Designing a minibinder for a thioredoxin-dependent peroxiredoxin

The target is a thioredoxin-dependent peroxiredoxin from the Bacteroidota/Chlorobiota group.

Target sequence: MRAGEIAPNFILKDERGNDFELYAHLDKKILLAFYPKDDTPVCSTQLGDYNKNLDDFLKIGINIIGINIDSVESHLLFSEKLKLKFPLLADVDKKISKLYGALNLFNMNKRMIVLIDNNKNIVWVESTFPFAYLNSEEILKKVKLFYSKEMT

Starting binder: SEILKEIKENMKELKKAKKEGDNKKVMKIGKKLDELLEEAFEKGLMTKEIYFKYMEIMYKQLV

Backbone model:
């Protein structure tokens, strides 16, 4: 997927077993964060950073949603360990990760973010190496730049 | 070669840092490994098969 495309809809279970439908939650923009694996050092640091700065994202109308191929049970344990205030979605059959181009050659999730606007448009897609991530400061700076470009 | 020796040493250090729960050290060493593996592959110091095997280990076991 790339900027300018329509984000495909999906329904996935969150960490508590409830259905999350993408198109039903676009009253705010969504930062969809694909990450390789629960309870690992880089993923814990990445999601912990987003959780610590969640209010800054919310103030500019962005909800954060984590997603990978681990189970609902794995996500619940991970979410409770980090005390996450945003959902983790279980893409166990890999269909949504594949659809978004978020699988690597080993059928595991890339570390990839997708920003989706209120109109289902993909605004931004970025992947990083496995041991790197875009932190909240970098993301917030980039998002603010996107909206300032309407002033041409 | 020196790059291949560095990769092996950093893999050992990464596994140790992960076992110790030192997340800052894991990120630092892991980022160095990402760079070393890319350089070794670009310079032809490892085959595609060996490069993918290292990447698989990093994604499945060490991230």
């Amino acid at each position: 997927m790339r900027a300018g495309e329509i984000a495909p809809n999906f329904i996935l279970k969150d960490e508590r077993g409830n259905d999350f439908e993408l198109y039903a939650h676009l009253d705010k923009k969504i930062l969809l964060a694909f990450y390789p694996k629960d309870d690992t050092p880089v993923c814990s640091t990445q999601l912990g950073d987003y959780n610590k700065n969640l209010d800054d994202f919310l103030k500019i109308g962005i909800n954060i949603i984590g997603i990978n191929i681990d189970s609902v049970e794995s996500h619940l344990l991970f979410s409770e360990k980090l005390k996450l205030k945003f959902p983790l979605l279980a893409d166990v059959d890999k269909k949504i990760s594949k659809l978004y181009g978020a699988l690597n050659l080993f059928n595991m999730n890339k570390r990839m973010i997708v920003l989706i606007d209120n109109n289902k448009n993909i605004v931004w897609v970025e992947s990083t190496f496995p041991f790197a991530y875009l932190n909240s400061e970098e993301i917030l700076k980039k998002v603010k730049l996107f909206y300032s470009k309407e002033m041409t | 070669s020196e790059i291949l020796k560095e990769i092996k040493e950093n893999m050992k250090e990464l596994k140790k840092a992960k076992k110790e729960g030192d997340n800052k050290k894991v990120m630092k060493i892991g980022k160095k490994l990402d760079e070393l593996l890319e350089e070794a592959f670009e310079k032809g110091l490892m085959t595609k098969e060996i490069y993918f095997k290292y990447m698989e280990i990093m994604y499945k076991q060490l991230v």

Every structure and binding outcome here is predicted by computation, and none has been measured.

What does Asn23Ala+Asp34Ser do to the binder's second helix, given a start with no reliable placement on the target and so no contacts to assign? It is predicted to strengthen binding greatly, and this mutant becomes the working design. Ala23 rests on target Pro41, and Ser34 on target Phe129. Small, uncharged side chains probably suit these nonpolar rings better than an amide and an acid, though neither swap can be credited alone.

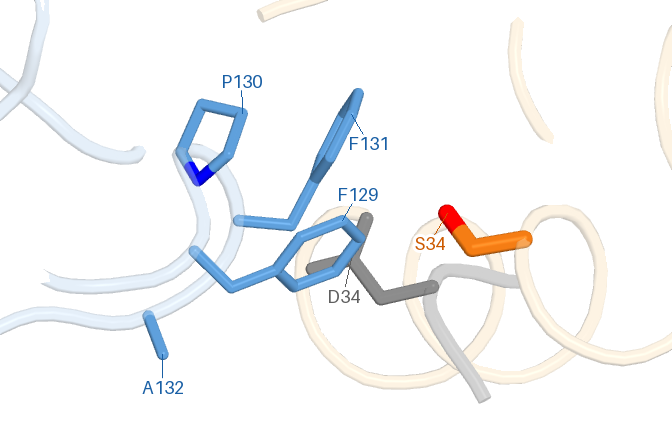
Asp34Ser, with the old side chain in gray, the new one in orange, and target Phe129, Pro130, Phe131 and Ala132 in blue. Only one of the repeated predictions is pictured each time, with dashes for its possible hydrogen bonds; the description keeps to bonds found in a majority of the models.

Binder Ala23 touches target Pro41, while Phe52, in the third helix, touches target Leu105. How does Ala23Gln+Phe52Trp fare? The modelled interaction gets much weaker, and the binder no longer settles in a definite position. Both swaps add bulk, so either could crowd the interface. Neither is kept.

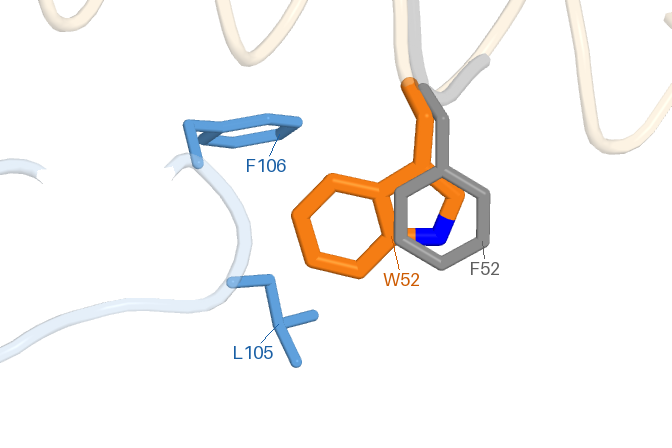
Phe52Trp, overlaid on the earlier pose beside target Leu105 and Phe106.

What about Val63Gln, at the tip of the binder's tail, where valine lies against target Pro36? This is predicted to weaken binding, so valine stays. Glutamine meets target Lys37 and Met108 instead, and contacts around target Phe129 and Phe131 rearrange. A compact hydrophobic side chain may seat the tail better than a longer polar one.

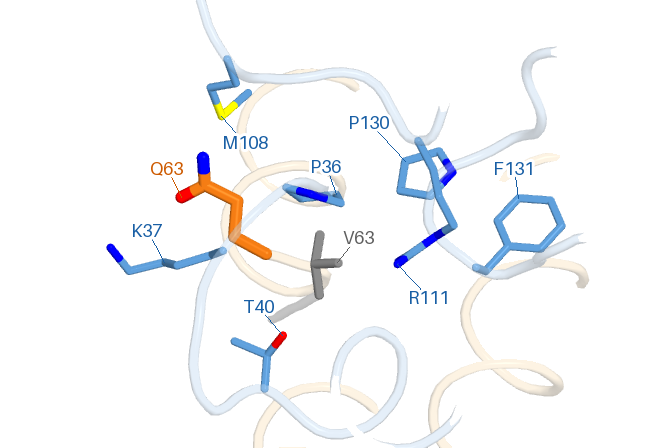
Val63Gln among target residues including Pro36, Lys37 and Met108.

In the binder's third helix, Met58 touches target Phe131, and Tyr59 touches target Phe106, Pro130 and Phe131. What follows from Met58Glu+Tyr59Phe? Predicted binding weakens sharply, with no dependable placement, and the pair is dropped. A negative charge beside an aromatic ring could be costly, as could losing the tyrosine hydroxyl; this mutant cannot separate the two.

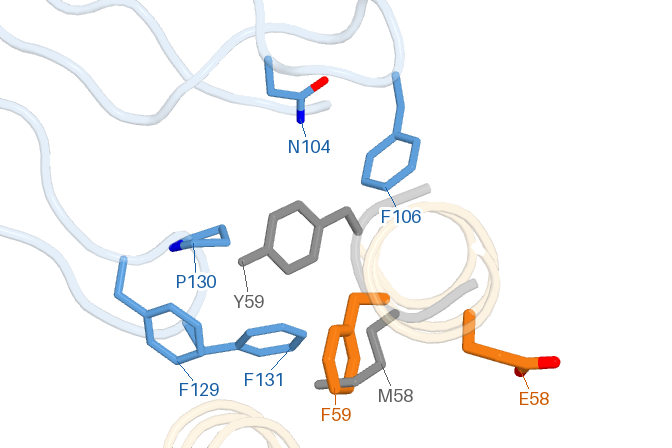
Met58Glu+Tyr59Phe, overlaid on the earlier pose near target Phe106, Pro130 and Phe131.

How about Ile29Val+Glu56Lys? Ile29, in the binder's second helix, has no consistent target contact, while Glu56, in the third, leans on target Phe106. The modelled interaction gets weaker, and the working design stands. Lys56 still reaches that ring, binder Lys60 leaves it, and binder Tyr59 adds target Asn104 and Met108. These contacts do not explain the loss, though shortening Ile29 might loosen the binder's own packing.

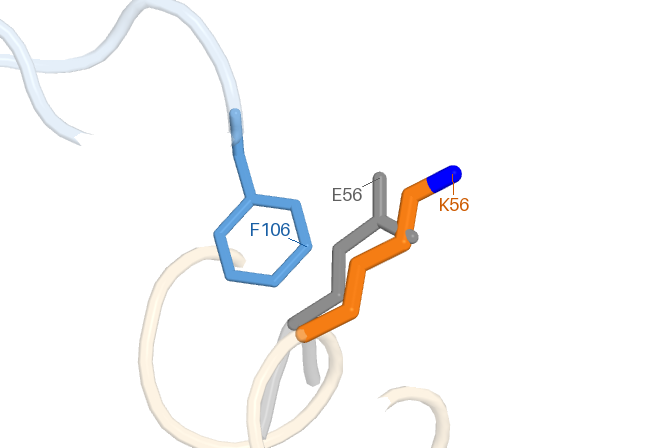
Glu56Lys beside target Phe106.

Binder Phe52 and Glu56 sit a helical turn apart, against target Leu105 and Phe106 respectively. What would you expect of Phe52Met+Glu56Tyr? The pair is predicted to weaken binding and is set aside. Met52 touches both target residues, and Tyr56 touches Phe106. Again binder Lys60 leaves that ring, while Tyr59 gains target Asn104 and Met108. The cause is unclear, but touching more residues evidently need not improve a design.

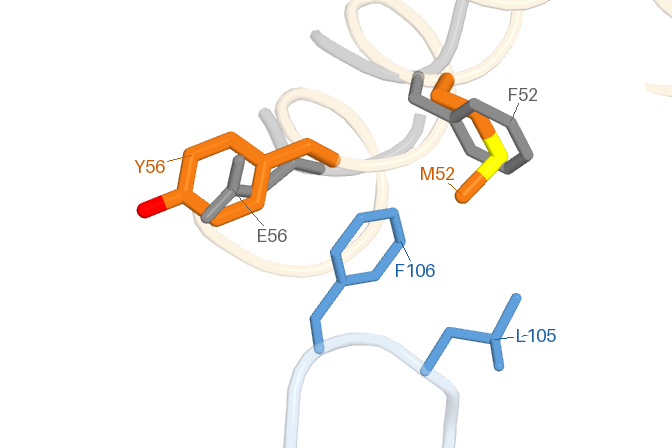
Phe52Met+Glu56Tyr beside target Leu105 and Phe106.

What happens with Tyr59Pro, which replaces the binder ring lying against target Phe106, Pro130 and Phe131? The modelled interaction becomes far weaker, with no clear bound arrangement, so tyrosine remains. Proline lacks both the aromatic surface and the backbone hydrogen that helps hold a helix together, and either loss could matter.

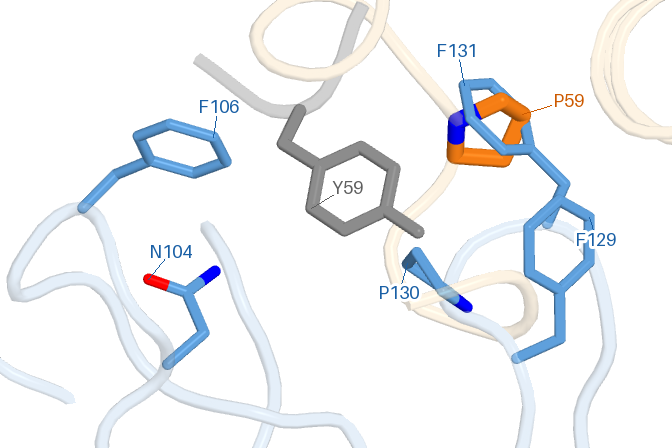
Tyr59Pro, overlaid on the earlier pose near target Phe106, Pro130 and Phe131.

Val26, in the binder's second helix, touches target Pro41, Val42 and Phe131; Met55, in the third, touches target Phe106. Where does Val26Lys+Met55Phe lead? It is predicted to weaken binding severely, leaving the binder's position uncertain, and is discarded. Lysine may bring a charge into a greasy patch, or rigid phenylalanine may not fit where flexible methionine does.

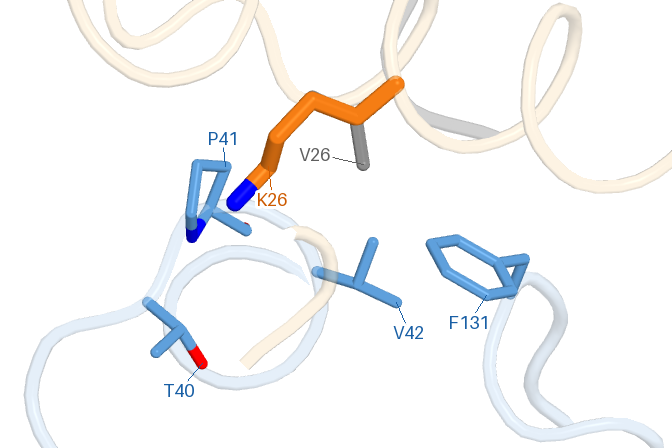
Val26Lys, overlaid on the earlier pose near target Thr40, Pro41, Val42 and Phe131.

And Tyr59Lys, at the binder position facing target Phe106, Pro130 and Phe131? Predicted binding is much weaker, no convincing complex forms, and the swap is not kept. Lysine has length, but its narrow chain and charged tip are probably a poor substitute for a flat ring among these nonpolar neighbours.

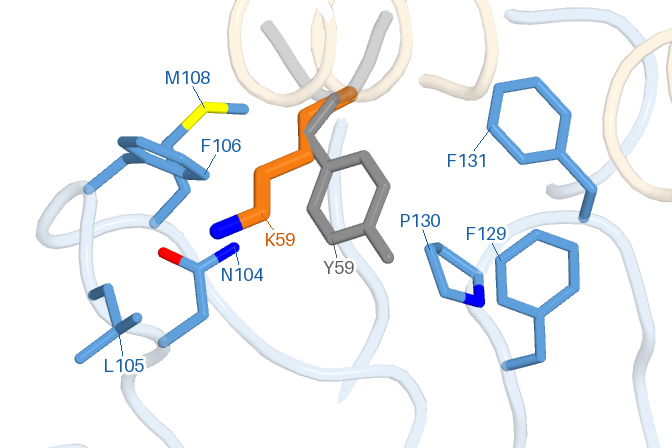
Tyr59Lys, overlaid on the earlier pose near target Asn104, Phe106, Pro130 and Phe131.

Gly21, in the loop between the binder's first two helices, only grazes target Pro41. What does Gly21Ile do? The modelled interaction gets weaker, so glycine stays. Isoleucine finds no lasting partner, while binder Lys60 loses target Phe106 and binder Val63 loses target Pro36. Glycine may allow a turn that a branched residue resists, with effects reaching the far end of the binder.

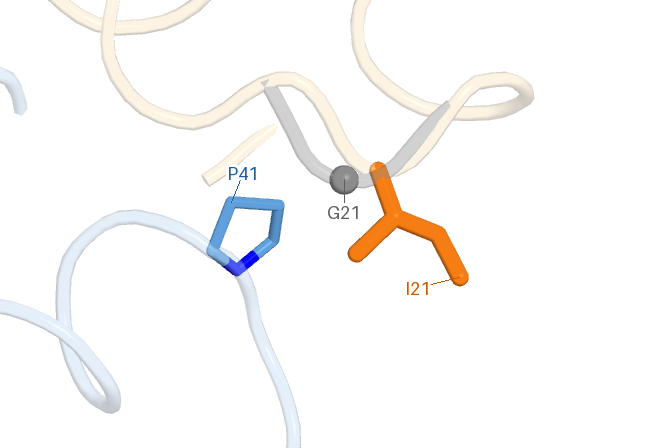
Gly21Ile beside target Pro41.

Leu14, in the binder's first helix, touches target Phe131, and Met27, in the second, touches target Val42, Phe131 and Tyr133. How does the target receive Leu14Trp+Met27Phe? The pair is predicted to weaken binding greatly and is left behind. The binder cannot be placed with confidence, perhaps because one or both new rings crowd the space around target Phe131.

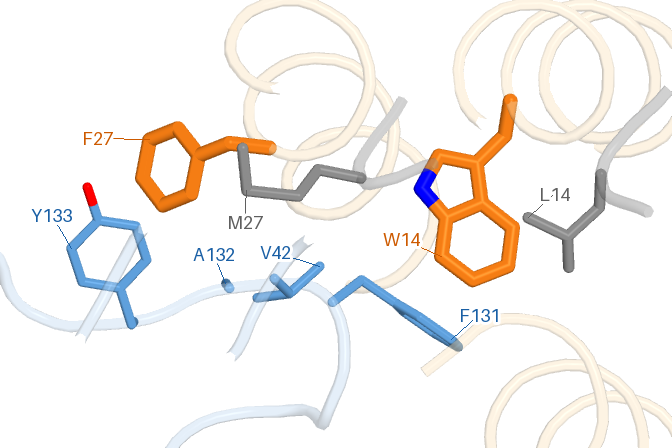
Leu14Trp+Met27Phe with target Val42, Phe131, Ala132 and Tyr133.

What of Tyr59Arg, which offers target Phe106, Pro130 and Phe131 a flat, charged group in place of the binder's ring? The modelled interaction weakens greatly, without a trustworthy pose, and the working design is unchanged. Arginine can stack on aromatic rings, but its charge and flexibility seem ill suited to this spot.

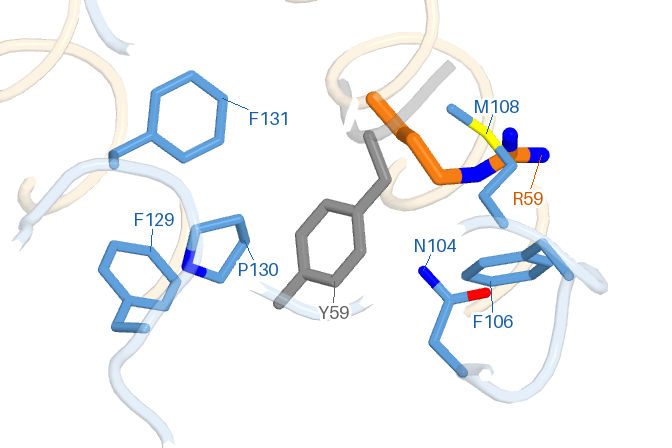
Tyr59Arg, overlaid on the earlier pose near target Phe106, Pro130 and Phe131.

Binder Ala23 rests on target Pro41, and Tyr59 on target Phe106, Pro130 and Phe131. What comes of Ala23Val+Tyr59Gln? Binding is predicted to be far weaker, with no settled placement, and both swaps are dropped. Loss of tyrosine is the likelier cause, given the single swaps at 59, although the larger valine may contribute.

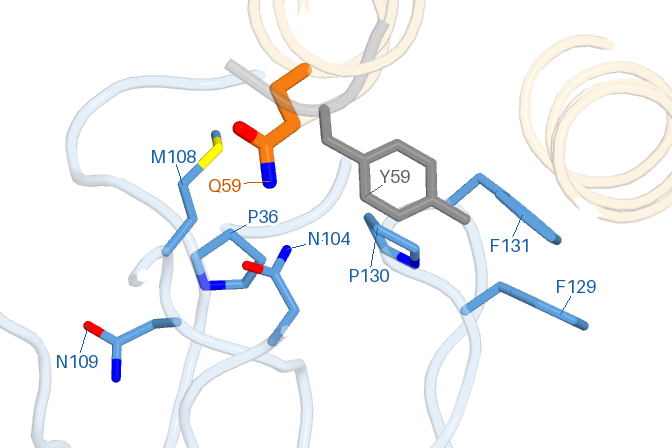
Tyr59Gln among target residues including Asn104, Phe129, Pro130 and Phe131.

Leu62, in the binder's tail, just brushes target Phe131. Which way does Leu62Ser move things? It is predicted to strengthen binding greatly and joins the working design. Ser62 lies against target Pro130 and Phe131, with a backbone-to-backbone hydrogen bond to the latter, and binder Val63 gains a backbone hydrogen bond to target Thr40. Binder Lys31 and Ser34 replace Leu14 and Val26 against target Phe131, and Val26 also leaves target Pro41. The smaller side chain probably lets the tail approach closely enough for the main chains to pair.

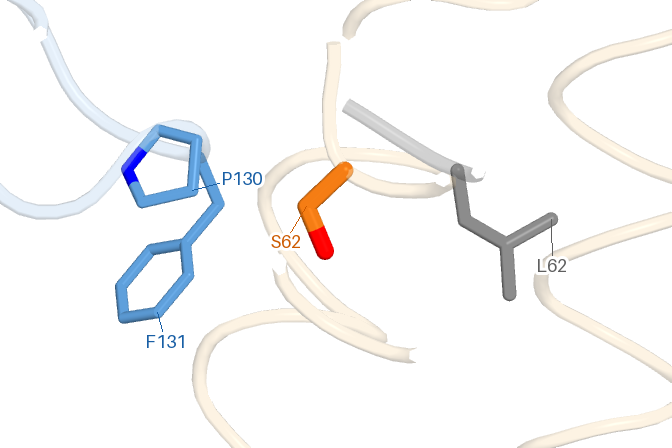
Leu62Ser beside target Pro130 and Phe131, with the old binder overlaid on the new pose.

What does Met27Leu do, where the binder's methionine spans target Val42, Phe131 and Tyr133? The modelled interaction gets much weaker, so methionine is retained. Leucine touches the same residues, and binder Ala23 adds target Val42, but Ser62 trades its backbone bond with target Phe131 for one to target Arg111. Leucine's branching may shift the binder enough to undo the tail's pairing.

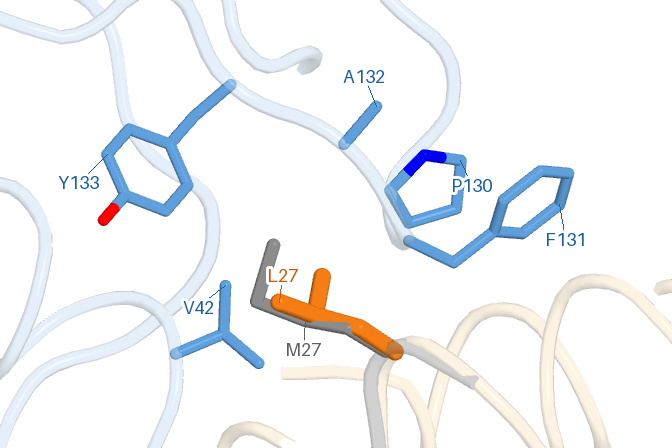
Met27Leu among target residues including Val42, Phe131 and Tyr133.

Lys31, in the binder's second helix, lies along target Phe131. What is the effect of Lys31Arg? Predicted binding is about the same, and the working design keeps lysine. Arginine touches the same ring, suggesting that either long, positively charged side chain can supply this contact.

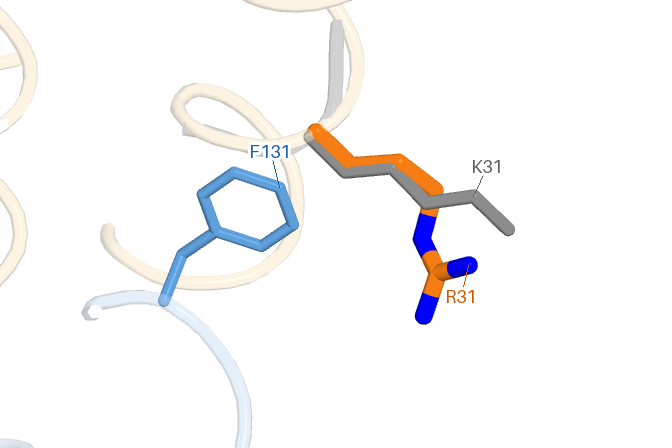
Lys31Arg beside target Phe131.

How does Met27Ser+Met58Leu turn out, when both binder methionines touch target Phe131, and Met27 also reaches target Val42 and Tyr133? The modelled interaction is essentially unchanged, and the pair is not adopted. Ser27 hydrogen-bonds to the backbone of target Phe131, while Leu58 has no regular contact. Binder Ala23 gains target Val42, and Ser62 loses target Pro130. The new bond may offset lost packing, though the paired swaps leave that uncertain.

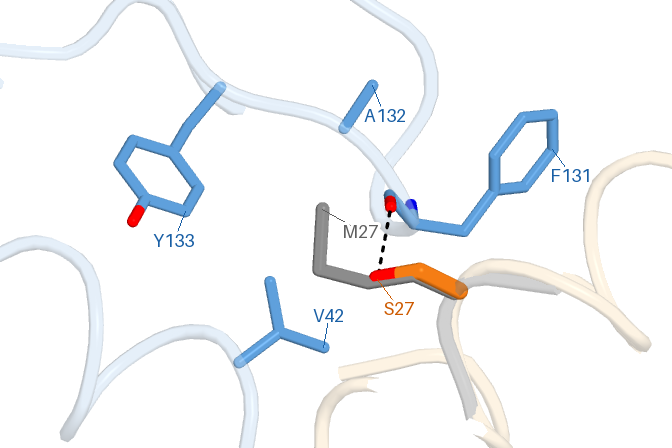
Met27Ser with target Val42, Phe131, Ala132 and Tyr133.

Binder Ser34 now touches target Phe131, and Glu56 touches target Phe106. What do you expect from Ser34His+Glu56Lys? The pair is predicted to strengthen binding, and both swaps enter the working design. His34 reaches target Phe129 as well as Phe131, while Lys56 stays on target Phe106. A ring bridging two phenylalanines is a plausible reason, especially as Glu56Lys also appears in a mutant with weaker predicted binding, but neither swap is tested alone.

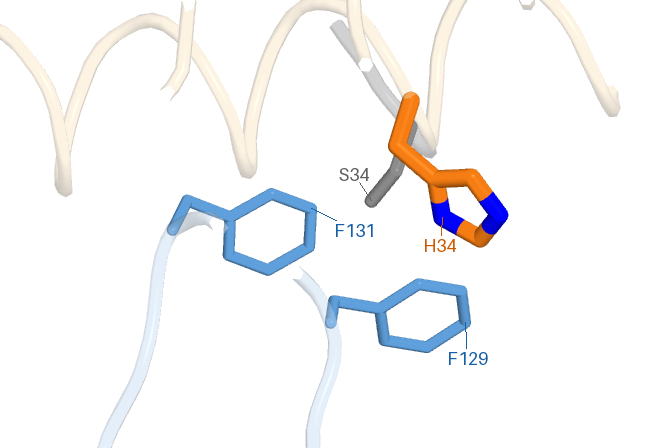
Ser34His beside target Phe129 and Phe131.

This last mutant is the best design overall. It differs from the start by Asn23Ala+Asp34His+Glu56Lys+Leu62Ser and is predicted to bind far more strongly, with a confidently modelled interface.

Final binder: SEILKEIKENMKELKKAKKEGDAKKVMKIGKKLHELLEEAFEKGLMTKEIYFKYMKIMYKQSV

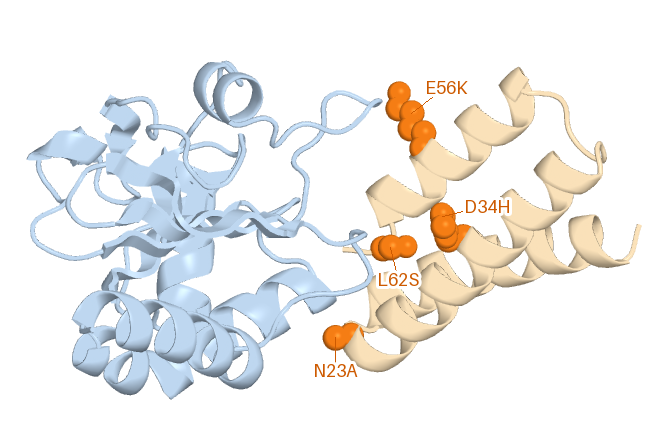
The whole final complex, with the target in pale blue, the binder in pale orange, and side chains that differ from the start as orange spheres.

So what does this target want from a binder? The predictions favor a close fit to its exposed nonpolar residues. On one side, that means small Ala23 and hydrophobic Val26, together with Lys18, against target Pro41, and flexible Met27 across target Val42, Phe131 and Tyr133. Serine at 27 is tolerated, at least alongside Met58Leu. Target Phe131 also takes binder Met58, lysine or arginine at 31, and His34, which extends to target Phe129.

On the other side, the predictions favor binder Phe52, Met55 and Lys56 around target Phe106, with tyrosine at 59 against target Asn104, Phe106, Phe129 and Pro130. In the tail they favor small Ser62 and hydrophobic Val63, whose backbones in the final model hydrogen-bond to those of target Phe131 and Val42 respectively.

They disfavor replacing binder Tyr59, and they disfavor leucine at 27, isoleucine at 21 and glutamine at 63. Less certainly, since the evidence comes from paired swaps, they argue against extra bulk at 14, 23, 27, 52 or 55 and against charge at 26 or 58.